Side-chain swaps in a nanobody against an EFG/EF2 domain-containing protein

Target, a translation elongation factor EFG/EF2 domain-containing protein from Burkholderiales: MNQDQLLANWTLQKTSHNHYVLSTAHEVEFEFKGRYGHPSSYAFVKLRAEPAAELNFSVAVEWPEEFNAEYALRIQHTVAEAVVDGLIASPNTNPYRGCHVRLIGFRWDSIGGSEAAVARATSKAIELLREQAHWVFSDGHYRVYESSAD

Starting nanobody: QVQLVESGGGLAKPGGSLRLSCVATGTIVSINKMGWYRQAPGKDRELVAEIFRGGSTNYADSVKGRFTISRDDAKNAVYLQMSDLKSEDTAVYYCNILVLPQSGNTYSLYDYWGQGTRVTVSS

The site included a target helix bearing Gln76, His77, Ala80, Glu81, Val84 and Asp85, and the following loop with Ile88 and Pro91. The nanobody's CDR3 also paired backbones with the target's Leu55 to Val59 stretch and, together with framework Trp113, with its tail around Tyr145. Numbering runs sequentially along each chain, not by an antibody scheme.

All structures and binding effects here were predicted, not measured, and may be mistaken. Each variant was made from the best design so far, called the baseline.

The first variant combined S30R, L100E and N105L. In CDR1, Ser30 had rested on target Glu81; in CDR3, Leu100 had covered target Ala80 and Val84, and Asn105 had paired backbones with target Val59. The variant was expected to be a far weaker binder, and no reliable pose emerged. Putting a charge on the helix's nonpolar patch was a plausible cause, though the swaps were not separated.

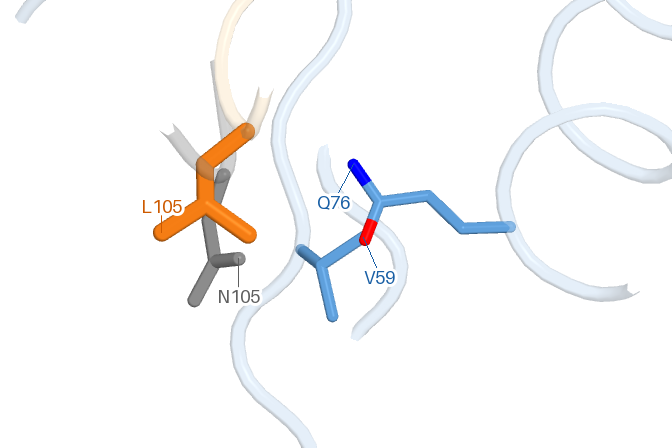
N105L beside target Val59 and Gln76, with the old side chain gray, the new one orange and target residues blue. Only one of the repeated predictions is pictured each time, with dashes for its possible hydrogen bonds; a bond that most other predictions lack is treated as absent in the text.

F52W changed a CDR2 ring lying on target Pro91, and Y107N changed a CDR3 residue that touched target Phe57, Gln76, His77 and Ala80. Together they were predicted to destabilize the complex severely. The binder could not be placed with confidence. Asparagine may have been too small to span strand and helix as tyrosine had, or tryptophan too bulky.

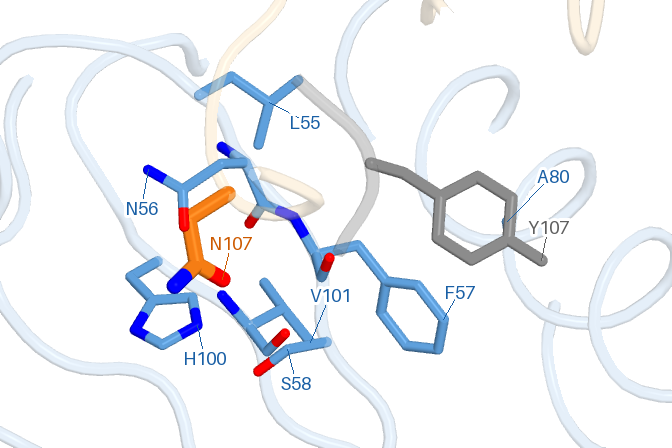
Y107N laid onto the baseline pose, near target Asn56, Phe57 and Ala80.

Next came V29S, G104N and Y110D. Val29 in CDR1 had leaned on target His77, while in CDR3 Gly104 had grazed target Gln76 and Tyr110 had lain against target Tyr145. This set was predicted to be deleterious. Asn104 still only grazed Gln76, Ser29 and Asp110 found no lasting partner, and the pose moved, costing the binder's Arg53 its salt bridge to target Asp85. Lost nonpolar packing probably contributed.

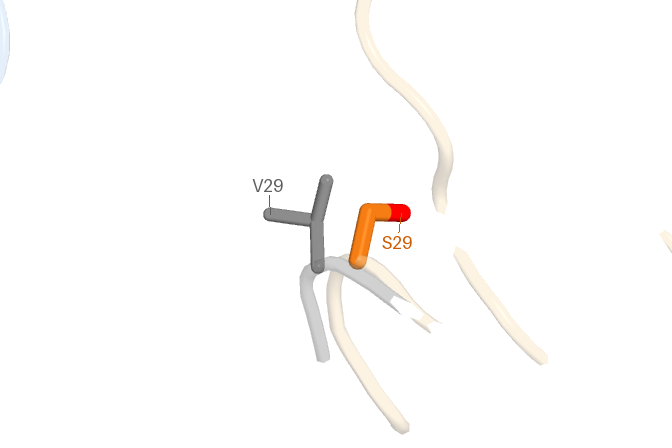
V29S, with the old binder laid onto the new pose and no target residue near enough to draw.

R53Y, S108A and L109I were tried together. Arg53 in CDR2 had formed salt bridges with target Glu81 and Asp85. In CDR3, Ser108 had brushed target Leu55 and Asn56, and Leu109 had paired backbones with Leu55 and packed against target Ile88. By the score, the variant was inferior. Ala108 made little contact, Tyr53 reached Glu81 without a charge to offer, and Ile109 lost the backbone bond and Ile88 as the pose shifted. Either loss could have mattered.

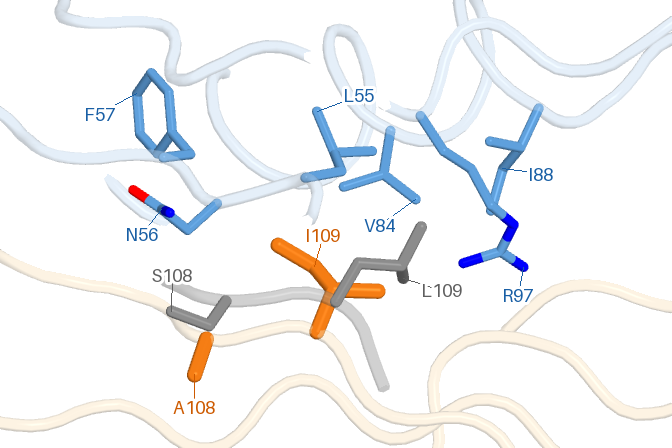
L109I and S108A near target Leu55, Asn56 and Ile88.

N32I altered a CDR1 residue that hydrogen-bonded to target Asp85 and touched target Val84 and Ile88, while F52Q removed the ring on target Pro91. The pair was predicted to be roughly neutral. Ile32 kept only Val84, and Gln52 hydrogen-bonded to the backbone of target Ala89. That new bond may have offset the losses.

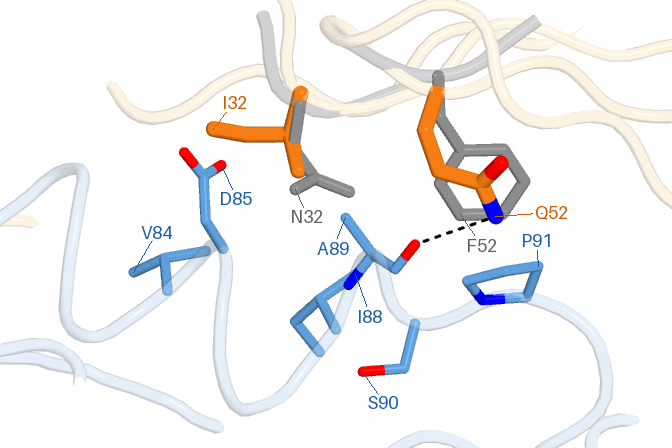
N32I and F52Q near target Val84, Asp85, Ala89 and Pro91.

L100V, G104T and D111N all fell in CDR3. Leu100 had sat on target Ala80 and Val84, and Gly104 at the edge of target Gln76. Asp111 had formed a salt bridge with target Arg97 and paired backbones with target Tyr145. A much weaker binder was expected, with no dependable pose. Asparagine kept aspartate's shape without its charge, which suggested a lost salt bridge, but the shorter valine was also a suspect.

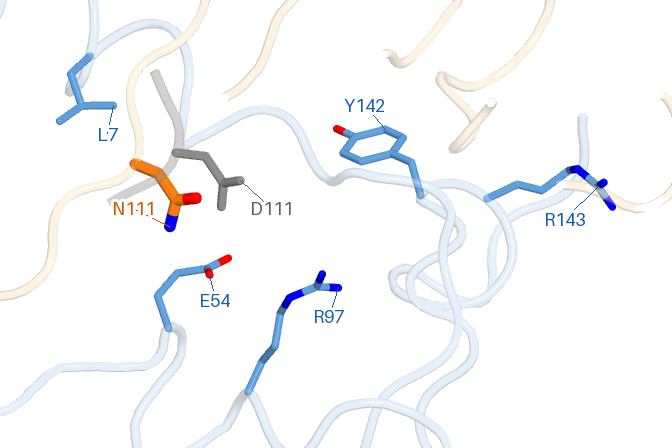
D111N near target Arg97 and Tyr142.

Another variant paired D111N with R53S, changing the binder's partners for target Arg97 and for target Glu81 and Asp85. It was predicted to be strongly deleterious and gave no trustworthy structure. Removing complementary charges from two parts of the site was the likely explanation.

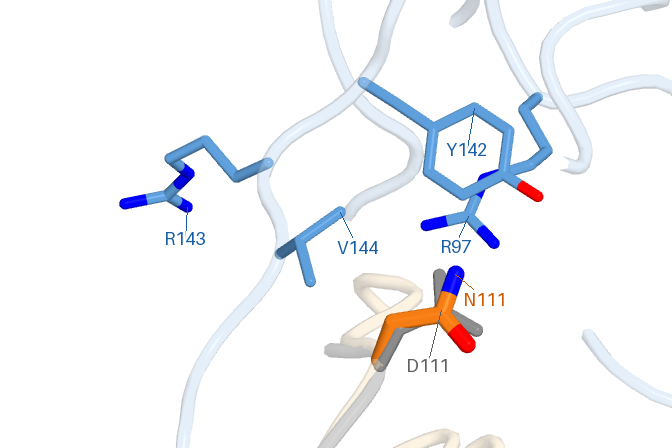
D111N laid onto the baseline pose, near target Arg97, Tyr142 and Val144.

F52L and Y107H revisited the rings on target Pro91 and between target Phe57 and the helix. The predicted stability of the complex was essentially unchanged. Leu52 still touched Pro91, and His107 preserved the tyrosine's contacts, including its hydrogen bond to target Gln76. A smaller polar ring apparently could do the same job.

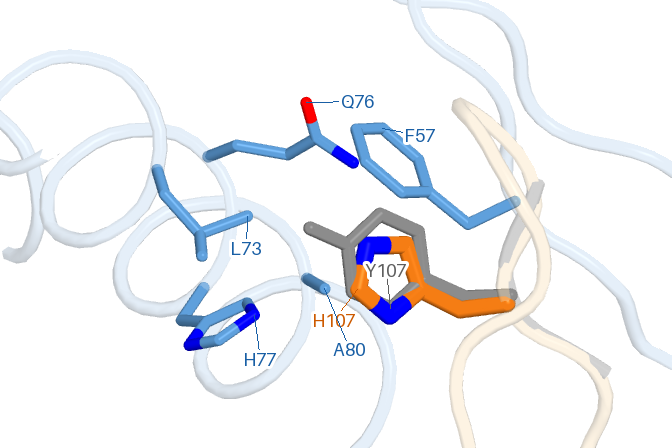
Y107H among target Phe57, Gln76, His77 and Ala80.

N32H was combined with G54R. Asn32 had bonded to target Asp85 beside Val84 and Ile88, whereas Gly54 in CDR2 had no regular partner. This variant was expected to be a stronger binder and became the baseline. His32 kept the Asp85 bond and packed against target Glu81 and Val84, while Arg54 and its neighbor Arg53 both leaned on Asp85. Fuller coverage of this acidic face and added positive charge probably helped, though neither swap was tested alone.

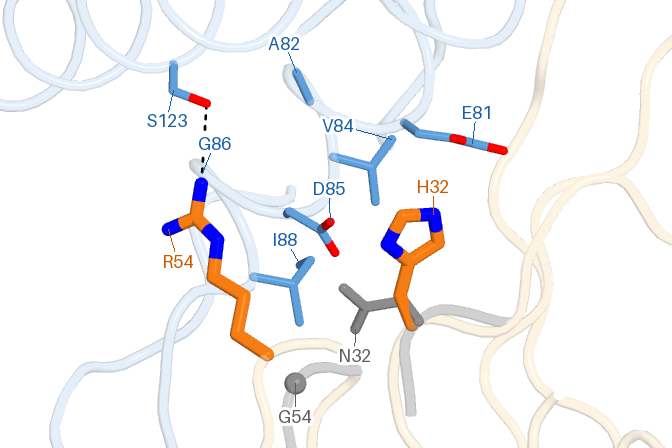
N32H and G54R near target Glu81, Val84 and Asp85.

Y107K and D111E followed. Tyr107 had lain between target Phe57 and the helix, hydrogen-bonding to Gln76 and His77, and Asp111 had engaged target Arg97 and Val144. The swaps were predicted to destabilize the complex greatly, and the pose was unresolved. Lysine lacked a flat packing surface, while glutamate kept the charge but may have carried it too far out.

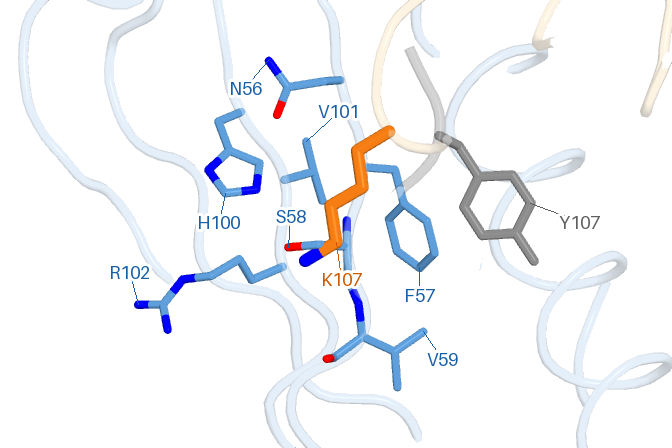
Y107K laid onto the baseline pose, near target Asn56, Phe57 and Ser58.

The next swaps were F52L, L109Y and Y112M. Phe52 now covered target Ile88 through Pro91, Leu109 touched target Leu55, Val84 and Ile88, and Tyr112 in CDR3 rested on target Tyr145 and Ser147. The combination was inferior by the score. In a shifted pose, Leu52 left the loop, Met112 met target Trp10, and Tyr109 bonded to target Arg97 but lost the backbone pairing with Leu55. Since F52L had been tolerated earlier, the CDR3 swaps seemed likelier causes.

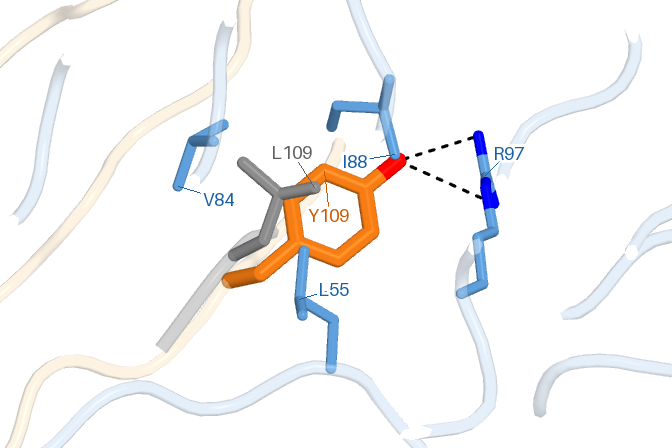
L109Y near target Leu55, Val84, Ile88 and Arg97.

T57M changed a CDR2 residue that only skimmed target Pro91, and D111V changed the partner of target Arg97. The prediction was for a far weaker binder, without a credible pose. Valine could not form a salt bridge, and given how little Thr57 touched, that seemed the more probable cause.

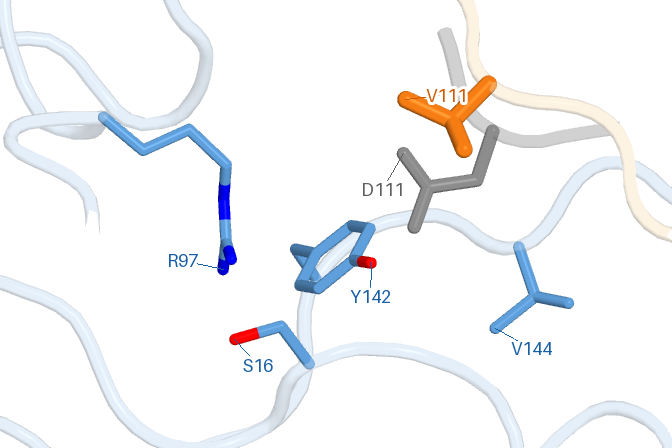
D111V near target Arg97, Tyr142 and Val144.

H32Y, T57I and S108P came as a set. His32 had contacted target Glu81, Val84 and Asp85, while Thr57 had lightly touched target Pro91, and Ser108 target Leu55 and Asn56. The set was predicted to be beneficial and was carried into the baseline. Tyr32 bonded to Asp85 and reached target Ile88, but Ile57 and Pro108 made little or no contact. As the pose shifted, the binder's Arg54 gained target Glu81 and its Thr106 gained target Ser58, while Val29 and Ser30 let go. Proline may have stiffened CDR3 usefully, but the contacts did not settle the cause.

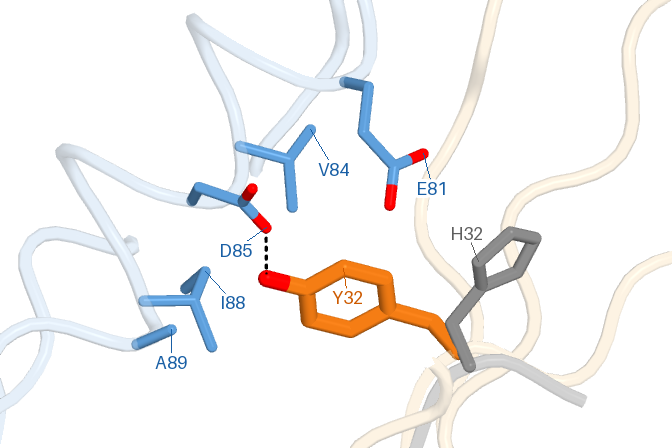
H32Y near target Glu81, Val84, Asp85 and Ile88, with the old binder laid onto the new pose.

R54H and Y107N were then applied. Arg54 had formed salt bridges with target Glu81 and Asp85, and Tyr107 still spanned target Phe57 and the helix. Predicted binding became much weaker, and no convincing pose was found. The mostly uncharged histidine probably suited the acids poorly, and asparagine again removed the ring at 107.

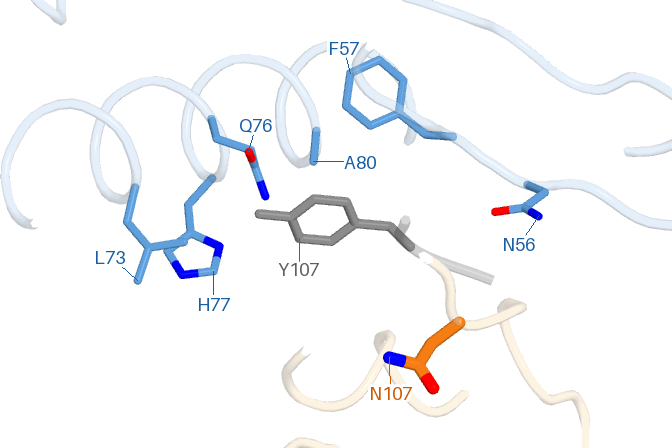
Y107N laid onto the baseline pose, near target Phe57, Gln76, His77 and Ala80.

Y32H was paired with P101R. Tyr32 had touched target Val84, Asp85 and Ile88, and Pro101 in CDR3 had no consistent contact. The pair was predicted to stabilize the complex, making this the new baseline. His32 returned to target Glu81 and kept the Asp85 bond. The pose moved again, restoring the binder's Val29 and Ser30 to the helix and taking its Arg54 off Glu81. Arg101 found no steady partner, so any benefit from it was presumably indirect. The reversal also suggested that tyrosine had not driven the earlier gain.

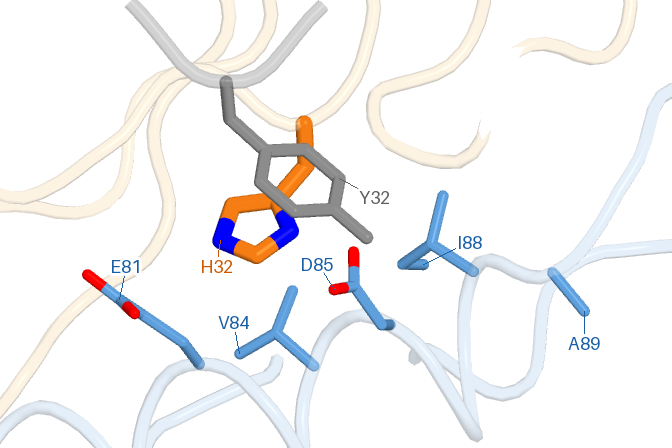
Y32H near target Glu81, Val84 and Asp85.

S56N altered a CDR2 residue on target Pro91, and L109R altered the leucine against target Leu55, Val84 and Ile88. The result was far inferior by the score, with no reliable placement. Arginine would have brought a charge into a nonpolar cluster near target Arg97, a likely mismatch.

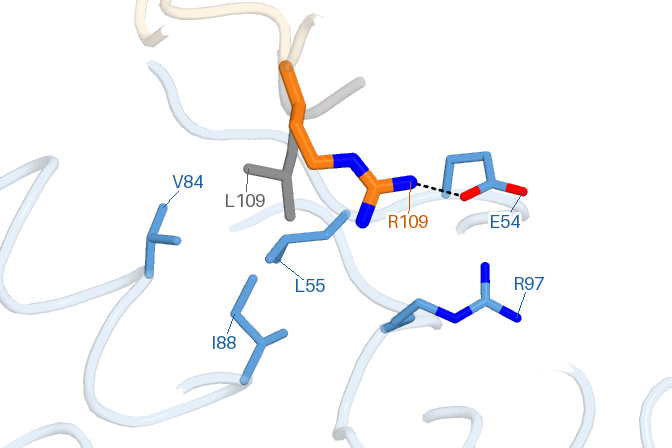
L109R near target Leu55, Val84, Ile88 and Arg97.

F52D and D111Y replaced the ring on target Ile88, Ser90 and Pro91 and the acid facing target Arg97. These swaps were predicted to be highly deleterious. Asp52 only brushed target Ala89, and Tyr111 traded the salt bridge for a hydrogen bond and lost its backbone pairing with target Tyr145. The binder's Arg54 salt bridge and Leu109 backbone bond also disappeared, suggesting a widespread loosening.

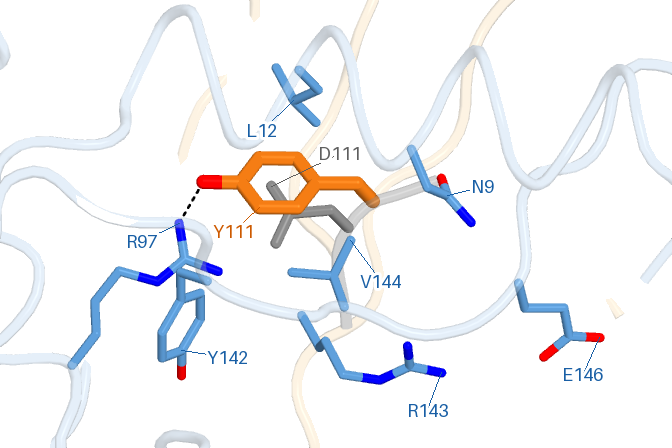
D111Y near target Arg97, Tyr142 and Val144.

The best design carried N32H, G54R, T57I, P101R and S108P. It was expected to be a far stronger binder than the start, and its interface was modelled with confidence.

Final nanobody: QVQLVESGGGLAKPGGSLRLSCVATGTIVSIHKMGWYRQAPGKDRELVAEIFRRGSINYADSVKGRFTISRDDAKNAVYLQMSDLKSEDTAVYYCNILVLRQSGNTYPLYDYWGQGTRVTVSS

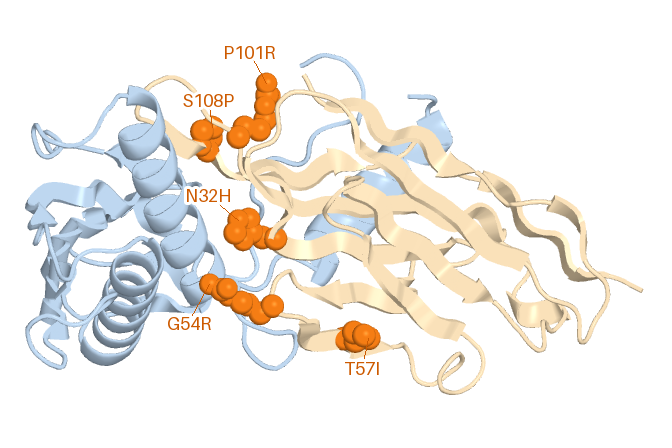
The final complex, with the target pale blue, the binder pale orange and side chains that differ from the start as orange spheres.

The predictions favored positive and hydrogen-bonding side chains against target Glu81 and Asp85, supplied by the binder's Arg53, Arg54 and His32. They favored leucines at binder positions 100 and 109 over the nonpolar surface of target Leu55, Ala80, Val84 and Ile88, and tyrosine or histidine at 107 between strand and helix. Binder Asp111 suited target Arg97, and every variant that replaced it scored far worse, though always alongside other swaps. Phe52 covered the target's Pro91 loop, but leucine and glutamine each appeared there in a neutral variant.

The changes to avoid, by these predictions, were charges on the nonpolar patches, loss of the ring at 107 or of the salt bridges, and swaps that disturbed the backbone pairing with target Leu55 and Tyr145. The predicted gains kept those anchors while varying position 32 and residues that had made little contact.